# Side-chain swaps in a minibinder against aminopyrimidine aminohydrolase

The target, an aminopyrimidine aminohydrolase from Lactobacillaceae: MSLSQDILFEAQPYLIANEKHPFVQGIIKGELSPEQLRYYDKQDIAFEYNEVAVINALINNSTTTDQALLFHKRQDMQLHMLDDWLKREPESMPHDWESLKQTTIQPINQLYRQHMASTIQTHSVLQILPSFAAGEWMYVELGKFVATQTRVKEEPFQSFLSMSGDDFLGPKGYIQQFFDIIDHEAESATPREQEQAKQTFLKSCLLEWYFWDAAYKLITWDDWKKNALGGKGGVTL

The starting 81-residue minibinder: SSEDEEELIRRLQAQLKSLKEDYAEAMEAIEERMEEAEEKGEMDDKLREKFEEMYELQKERYEKYIKGVEEQLEEAKEELE

A model of the two together, with the target as the first chain:
Amino acid sequence: MSLSQDILFEAQPYLIANEKHPFVQGIIKGELSPEQLRYYDKQDIAFEYNEVAVINALINNSTTTDQALLFHKRQDMQLHMLDDWLKREPESMPHDWESLKQTTIQPINQLYRQHMASTIQTHSVLQILPSFAAGEWMYVELGKFVATQTRVKEEPFQSFLSMSGDDFLGPKGYIQQFFDIIDHEAESATPREQEQAKQTFLKSCLLEWYFWDAAYKLITWDDWKKNALGGKGGVTL
Amino acid sequence: SSEDEEELIRRLQAQLKSLKEDYAEAMEAIEERMEEAEEKGEMDDKLREKFEEMYELQKERYEKYIKGVEEQLEEAKEELE
């Protein structure tokens, strides 16, 4: 049994929990507020900006030219997706490279960003890649799930989590290639290193759930401050 | 149009077949892991409970996927009529 098979087995309860989340159910039913959708879009595009750094780290720490070329190709896709998104957005949203960099990162997004950043410090593809691949896998699987459940034909719900590109799916898609790399790197890894890679993947799956939850509940740093300080001290800080 | 609905029906039928195959594979994967743990002498009550939980989760998951596609398929057939 490969490391990727073990990881995916352990990840199934997290996938199911994400499927059941009220935000994902809201996508299926068309029952999310404009505020929830706007919160999600702003946080997600800022998250996707952070992934540029993670993919750069994967390129830099690749153990073969085939890996480096794959990650470079994935980075090219990421940058085009960001450029396309920014060109479509009004001035009230992140709409250019500078405003994207200045976007406020809310608590869960910050935690997820820091989780991924901590893996970069390992200088290991085996440790870095699971932190990124988990989100990629989760979104593909959630897209498949939503497609089996939804009846909603209105935007943004109809195309939300749509994963129809051949680039991600199948035996030559990014998801399978990421798991093939994890298995290749595991061949020279200790049991401890393999366990760390697995736990890194699973933590990203958990943070995906909390990412939905933060968007559903509109959780901000101000909410955390008010909750901790009773609403008084936060104003003076 | 009726042609759009006929194409949708064919796509949903293919999807349903694929889901049923995926379901069988997922359940087999759990059984294979259980057999491996038994062969290594690693099966205890706690691990057995984990496998049973995973079995029920996967069953619930795939039954929900299949039901969703079956409902879409029935809806598409009604539109064709």
């Amino acid at each position: 049994m490969s490391l990727s098979q073990d990881i995916l087995f352990e990840a199934q309860p997290y996938l199911i929990a994400n499927e059941k989340h009220p935000f994902v159910q809201g996508i299926i039913k068309g029952e999310l507020s404009p505020e929830q959708l706007r919160y999600y879009d702003k946080q997600d595009i800022a998250f996707e900006y952070n992934e540029v750094a993670v993919i750069n780290a994967l390129i830099n720490n690749s153990t073969t030219t085939d890996q480096a070329l794959l990650f470079h190709k994935r980075q090219d896709m990421q940058l085009h997706m960001l450029d396309d998104w920014l060109k479509r957005e009004p001035e009230s949203m992140p709409h250019d490279w500078e405003s994207l960099k200045q976007t406020t990162i809310q608590p869960i997004n910050q935690l997820y960003r820091q989780h991924m950043a901590s893996t970069i410090q390992t200088h290991s593809v085996l440790q870095i890649l699971p932190s990124f691949a988990a989100g990629e896998w989760m979104y593909v699987e959630l897209g498949k799930f939503v497609a089996t459940q939804t009846r909603v034909k209105e935007e943004p719900f109809q195309s939300f989590l749509s994963m129809s590109g051949d680039d991600f799916l199948g035996p030559k898609g990014y998801i399978q290639q990421f798991f093939d790399i994890i298995d290749h790197e595991a061949e020279s890894a200790t049991p401890r290193e393999q366990e760390q890679a697995k736990q890194t993947f699973l933590k990203s799956c958990l943070l995906e759930w909390y990412f939905w939850d933060a968007a559903y509940k509109l959780i901000t740093w101000d909410d955390w401050k008010k909750n901790a300080l009773g609403g008084k001290g936060g104003v003076t800080l | 149009s009726s042609e759009d609905e006929e194409e949708l029906i064919r796509r949903l039928q293919a999807q349903l077949k694929s889901l049923k195959e995926d379901y069988a594979e997922a359940m087999e994967a759990i059984e294979e892991r259980m057999e491996e743990a038994e062969e290594k002498g690693e099966m205890d009550d706690k691990l057995r409970e984990k496998f049973e939980e995973m079995y029920e989760l996967q069953k619930e998951r795939y039954e929900k996927y299949i039901k969703g596609v079956e409902e879409q398929l029935e809806e598409a057939k009604e539109e064709l009529e």

The site is mostly helical. One stretch of the target offers hydrophobic Phe9, Pro13 and Ile16 among polar Asp6, Glu10, Gln12, Glu19 and Lys20. Another runs from Phe145 and Thr148 into a loop bearing Arg151. The binder meets them mainly with its second helix, while its first reaches the target's N-terminal end.

All structures and outcomes here are computed, and experiments could tell a different story. Each candidate is built on the current lead, initially the starting design, and compared with it.

## Gln58→Lys + Gln72→Leu

Might this candidate be expected to bind more poorly? Yes, much poorer binding is predicted. Binder Gln58 hydrogen-bonds to target Gln12, and binder Gln72 to the backbone of target Ala147, Thr148 and Thr150. Leucine cannot make such bonds, which may matter, but the candidate has no reliable pose and neither swap can be singled out.

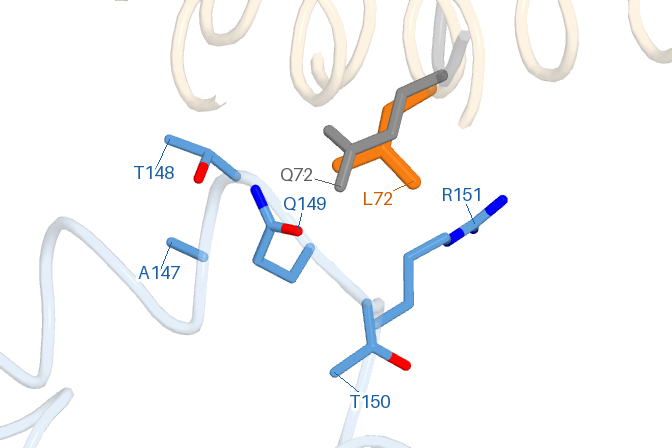
Gln72→Leu beside target residues Ala147 to Arg151, with the old side chain gray, the new one orange and the target blue. Only one of the repeated predictions is pictured each time, with dashes for its possible hydrogen bonds; the text counts only contacts that most of the models share.

## Leu57→Phe + Gln58→His

Suppose these swaps were present: would the binder become a poorer one? Yes, far poorer in the prediction. Binder Leu57 rests against target Pro13 and Ile16, next to the Gln58 contact with target Gln12. Two rings might crowd this patch, though no trustworthy pose emerges to show it.

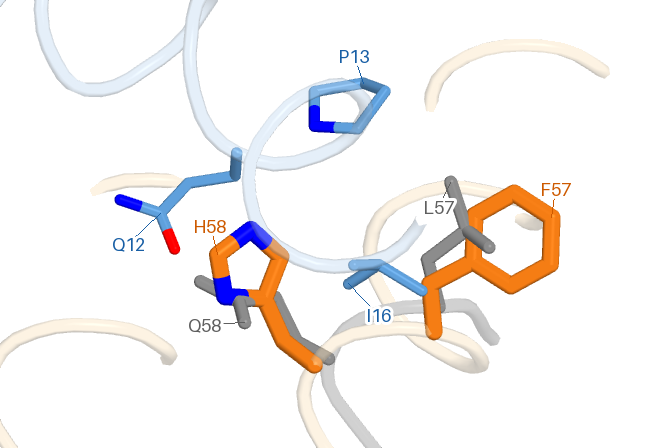
Leu57→Phe + Gln58→His with target Gln12, Pro13 and Ile16.

## Lys50→Arg + Gln72→Ser

Would this pair count as affinity-maturing? No, it sharply erodes predicted affinity. Binder Lys50 forms a salt bridge with target Glu10, and arginine keeps the charge. Serine is probably too short for the backbone bonds of binder Gln72, but the docking is uncertain and either swap could contribute.

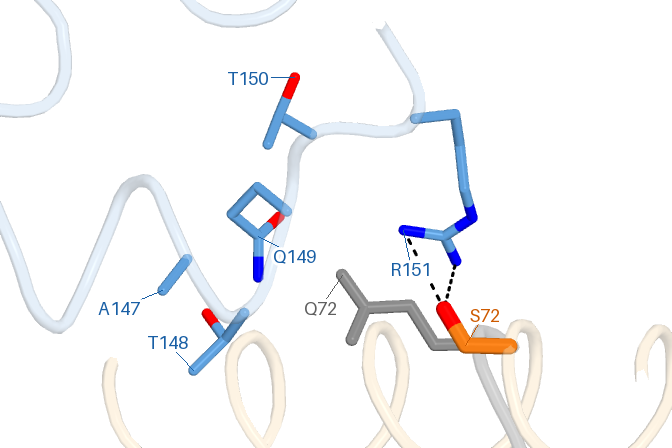
Gln72→Ser with target residues Ala147 to Arg151.

## Leu57→Tyr + Gln58→Asn

What do these swaps do to affinity? Computed affinity falls steeply, and the binder has no dependable placement. As with phenylalanine, a ring at binder position 57 may fit target Pro13 and Ile16 less well than leucine. The shorter asparagine could also fall short of target Gln12.

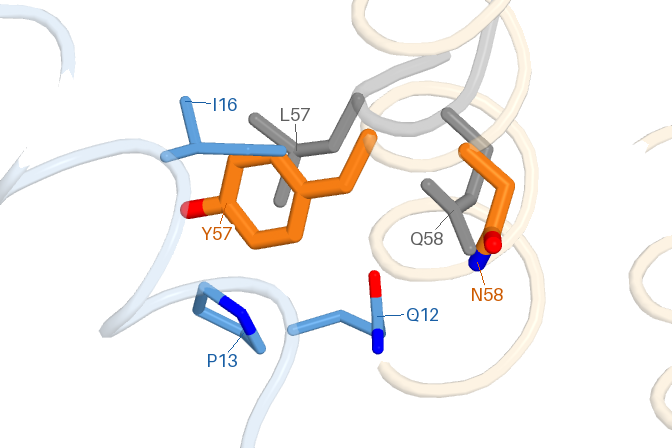
Leu57→Tyr + Gln58→Asn with target Gln12, Pro13 and Ile16.

## Arg33→Asn

Is this swap harmful or helpful to the complex? It is predicted to be very harmful. Binder Arg33, on the first helix, lies against target Met1 and Phe9 and pairs with target Asp6. No credible pose remains, perhaps because small, neutral asparagine cannot cover that surface while also reaching the aspartate.

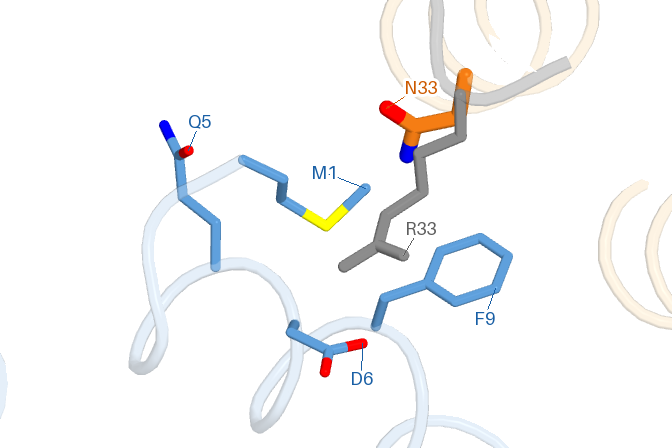
Arg33→Asn with target Met1, Gln5, Asp6 and Phe9.

## Lys50→Tyr + Glu75→Asp

Should poorer binding be expected here? No, this candidate is predicted to bind better and becomes the current lead. Binder position 50 trades its salt bridge with target Glu10 for packing against target Phe9. Binder Asp75 keeps the bridge to target Arg151, and binder Arg61 gains packing on target Glu19. Covering Phe9 with a ring plausibly outweighs the lost ion pair, although the swaps are not separated.

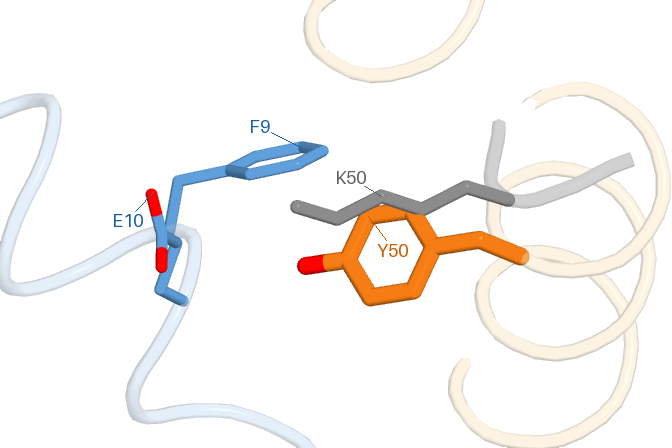
Lys50→Tyr with target Phe9 and Glu10.

## Arg61→Tyr

With this swap in place, would the binder be a poorer one? Yes, far poorer in the model, with no convincing pose. Binder Arg61 hydrogen-bonds to target Gln12, lies along Leu15, Ile16 and Glu19, and forms salt bridges with Glu19 and Glu141. This acidic spot with a hydrophobic rim seems to need a flexible, positive side chain, and tyrosine is rigid and neutral.

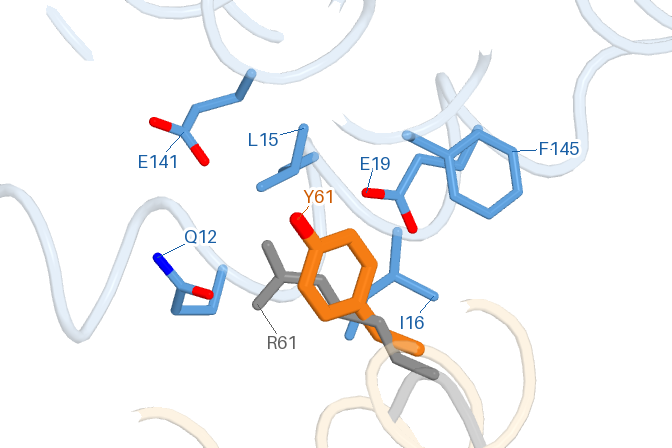
Arg61→Tyr, laid onto the earlier design's pose, with target Gln12, Leu15, Ile16, Glu19, Glu141 and Phe145.

## Met54→Trp + Glu60→Gln

Do these swaps mature affinity? No, predicted affinity erodes badly. Binder Met54 touches target Phe9 and Pro13, whereas tryptophan keeps Phe9 and exchanges Pro13 for Gln12. Neutral Gln60 loses the salt bridge that binder Glu60 makes in the current lead with target Lys20.

Binder Arg33 also loses a hydrogen bond to the target Gln5 backbone, and binder Arg61 its packing on target Glu19. Such scattered losses suggest that the binder shifts, perhaps to accommodate the bulky ring.

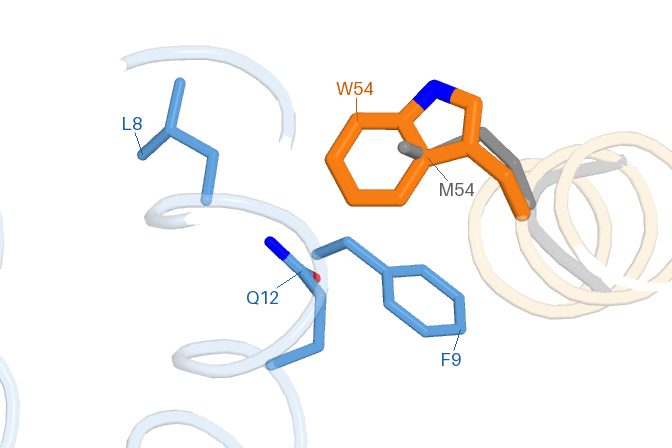
Met54→Trp, with the old binder laid onto the new pose, beside target Leu8, Phe9 and Gln12.

## Arg33→Met + Glu60→Asp

How does affinity respond to this pair? It is computed to drop greatly, and the pose is unresolved. Methionine cannot reproduce the polar bonds of binder Arg33 to target Asp6 and Gln5, while the shorter binder Asp60 may struggle to reach target Lys20. Either could account for the result.

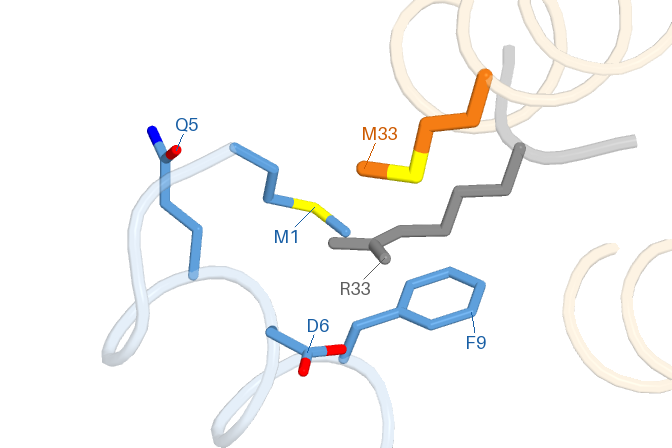
Arg33→Met with target Met1, Gln5, Asp6 and Phe9.

## Tyr65→Met

Does this swap harm or help the complex? It helps greatly in the prediction, and the candidate becomes the current lead. Binder Tyr65 hydrogen-bonds to target Glu19 and touches both it and Phe145. Methionine gives up Glu19 and settles against target Phe145 and Thr148. A less bulky, nonpolar side chain apparently suits that surface well enough to outweigh the lost bond.

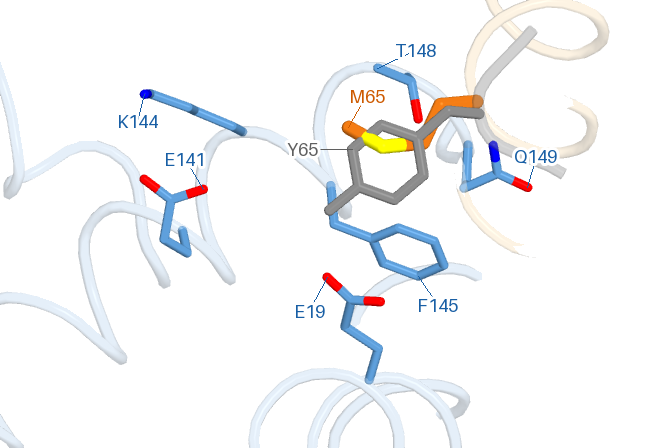
Tyr65→Met with target Glu19, Glu141, Lys144, Phe145, Thr148 and Gln149.

## Met65→Ala + Asp75→Tyr

Might this candidate bind more poorly? No, predicted binding is similar, and the current lead stays. Binder Ala65 still touches target Phe145 and Thr148, and binder Arg61 now reaches Phe145 too. Binder Tyr75 loses the salt bridge to target Arg151 and finds no lasting contact. Unless the effects cancel, neither methionine's length nor this bridge seems essential.

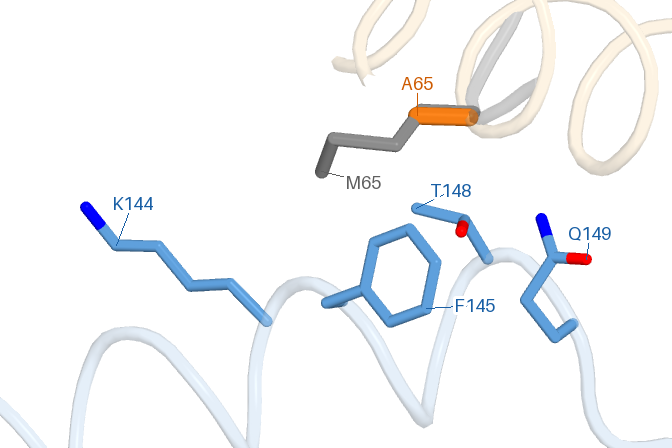
Met65→Ala with target Lys144, Phe145, Thr148 and Gln149.

## Gln58→Leu + Arg61→Lys

Suppose both swaps were made: would binding suffer? No, the model gives a better binder, which becomes the current lead. Binder Leu58 leans on target Gln12 without the former hydrogen bond. Binder Lys61 keeps the packing on target Ile16 and Glu19 and the bridge to Glu19, but drops the bridge to Glu141. Binder Lys64 loses touch with target Phe145.

These losses do not explain the gain. Leucine's hydrophobicity and liking for helices may help, but neither swap is tested alone.

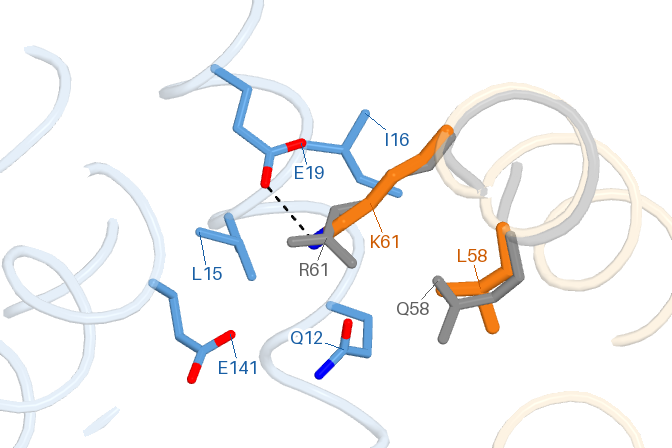
Gln58→Leu + Arg61→Lys with target Gln12, Leu15, Ile16, Glu19 and Glu141.

## Arg33→His + Asp75→Glu

Would this be an affinity-maturing change? No, predicted affinity stays about flat, and the current lead is kept. Binder His33 still covers target Met1 and Phe9, loses the Gln5 bond, and holds Asp6 by a hydrogen bond instead of a salt bridge. Combining packing with a polar bond may be what lets it replace arginine.

Binder Glu75 still pairs with target Arg151. Binder Gln72 gains a bond to the target Thr148 backbone, while binder Glu36 comes close to the like-charged target Asp6.

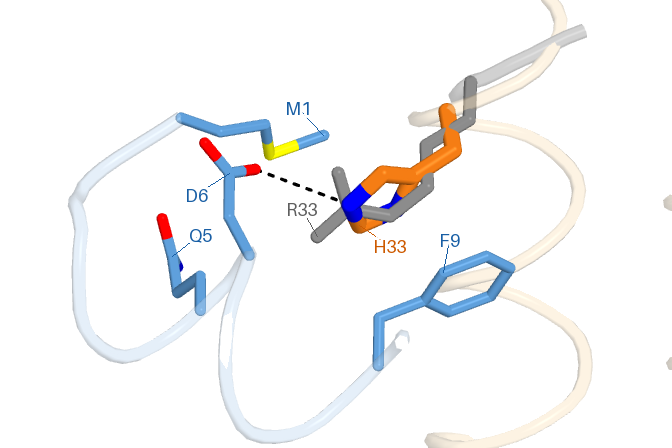
Arg33→His with target Met1, Gln5, Asp6 and Phe9.

## Tyr50→Val + Lys61→Ile

What effect do these swaps have on affinity? A large decrease is predicted, and no pose can be trusted. Valine offers target Phe9 less surface than binder Tyr50, and isoleucine cannot pair with target Glu19 as binder Lys61 does. Both are also β-branched, which tends to disfavor a helix, so the cause remains open.

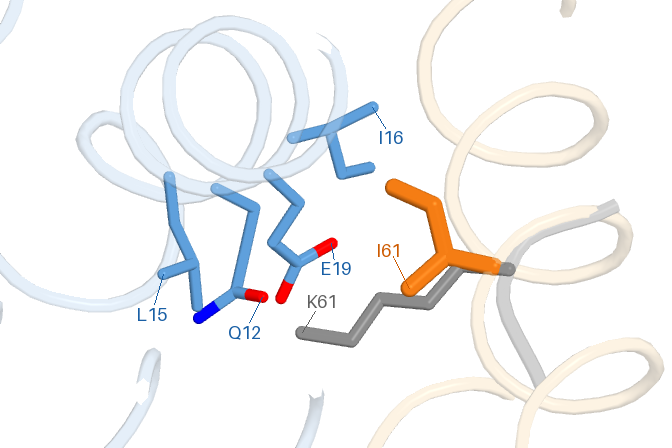
Lys61→Ile, laid onto the earlier design's pose, with target Gln12, Leu15, Ile16 and Glu19.

## Arg33→Ile + Met65→Gln

Is this pair harmful or helpful? Very harmful, the model predicts. Binder Ile33 retains only target Met1, losing Phe9, Gln5 and Asp6, and binder Ala29 also leaves Phe9. Binder Gln65 still touches target Phe145 and Thr148, and binder Gln72 gains backbone bonds to target Thr148 and Thr150. The lost contacts point toward position 33, though a polar amide at 65 may cost something too.

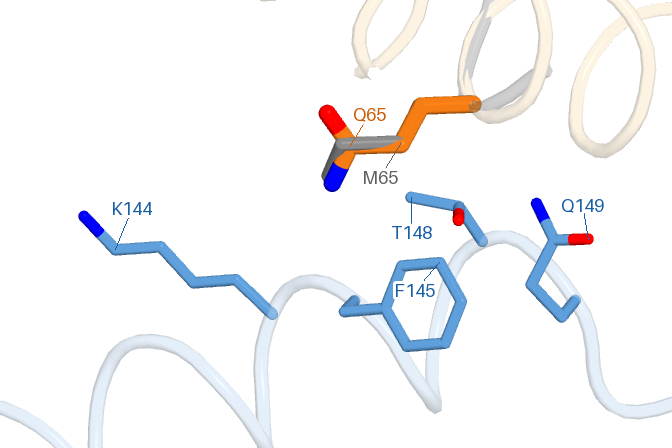
Met65→Gln with target Lys144, Phe145, Thr148 and Gln149.

## Lys61→Trp + Glu71→Gln

Might these swaps be expected to weaken binding? Yes, much poorer binding is expected. Binder Trp61 touches target Ile16, Lys20 and Phe145 but gives up Glu19, and the bridge from binder Glu60 to target Lys20 disappears. Binder Gln71 only grazes target Arg151, where glutamate forms a salt bridge. The ring's new packing seemingly cannot repay the lost charge pairs.

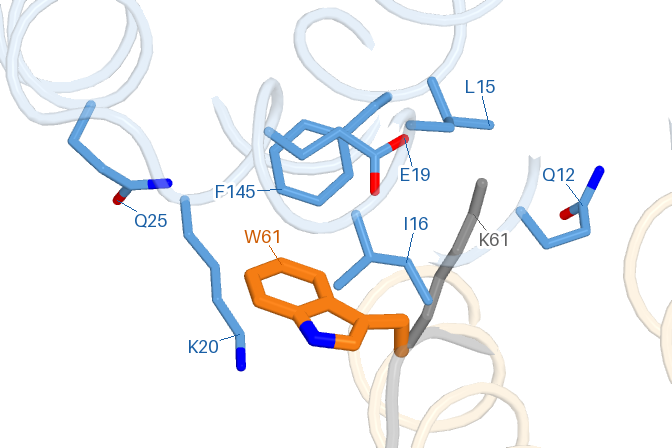
Lys61→Trp with target Gln12, Leu15, Ile16, Glu19, Lys20, Gln25 and Phe145.

## Asp75→Glu

With this swap alone, would the binder be any poorer? No, it is predicted to be about as good, so the current lead stands. Either acid at binder position 75 pairs with target Arg151, and a bond gained between binder Gln72 and the target Thr148 backbone makes no evident difference. This suggests that Arg33→His is also roughly neutral, and that Tyr50 supplies the earlier gain from Lys50→Tyr + Glu75→Asp.

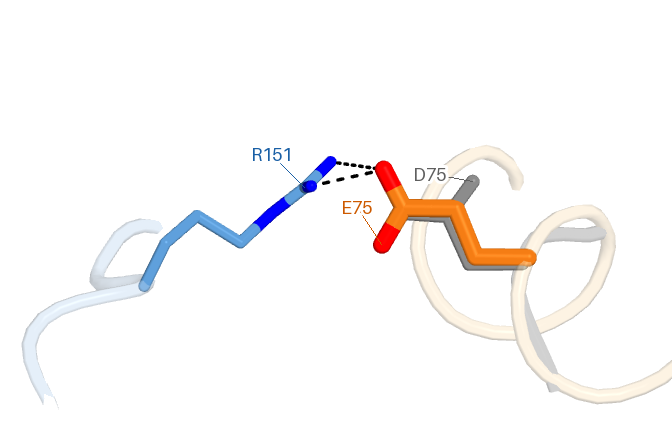
Asp75→Glu with target Arg151.

## The resulting design

The best design overall carries Lys50→Tyr + Gln58→Leu + Arg61→Lys + Tyr65→Met + Glu75→Asp. It is predicted to bind far better than the start, with a confidently modelled interface.

Its sequence: SSEDEEELIRRLQAQLKSLKEDYAEAMEAIEERMEEAEEKGEMDDKLREYFEEMYELLKEKYEKMIKGVEEQLEDAKEELE

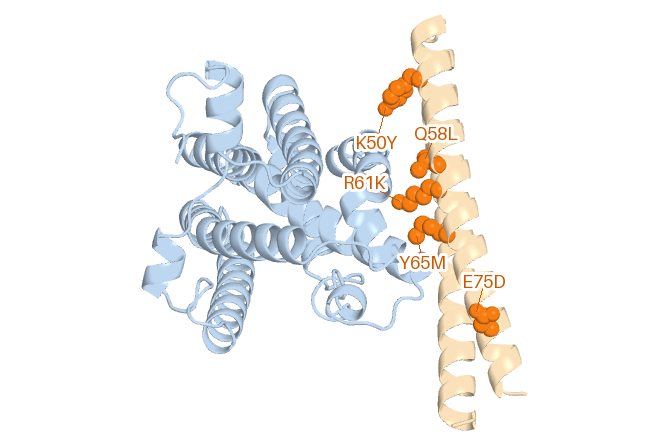
The whole final complex, with the target pale blue, the binder pale orange and the side chains that differ from the start as orange spheres.

## What does this target want from a binder?

The predictions favor hydrophobic cover for target Phe9, supplied by binder Ala29, Ile30, Tyr50, Phe51 and Met54, with Leu57 and Leu58 continuing over target Pro13, Ile16 and Gln12. At binder position 65, they favor a modest nonpolar side chain against target Phe145 and Thr148: methionine or, apparently, alanine.

Binder position 61 does best with lysine or arginine facing target Glu19. Position 33 does best with arginine or histidine, which both pack on target Phe9 and bond to Asp6. Binder Glu60, Glu71 and Gln72 look worth keeping for target Lys20, Arg151 and the Ala147 backbone, though they change only in paired swaps. Position 75 is tolerant.

The clearest choices to avoid are asparagine at binder position 33 and tyrosine at 61 or 65. On the weaker evidence of pairs, the predictions also disfavor rings at 54 and 57, purely hydrophobic side chains at 33, and other uncharged ones at 61.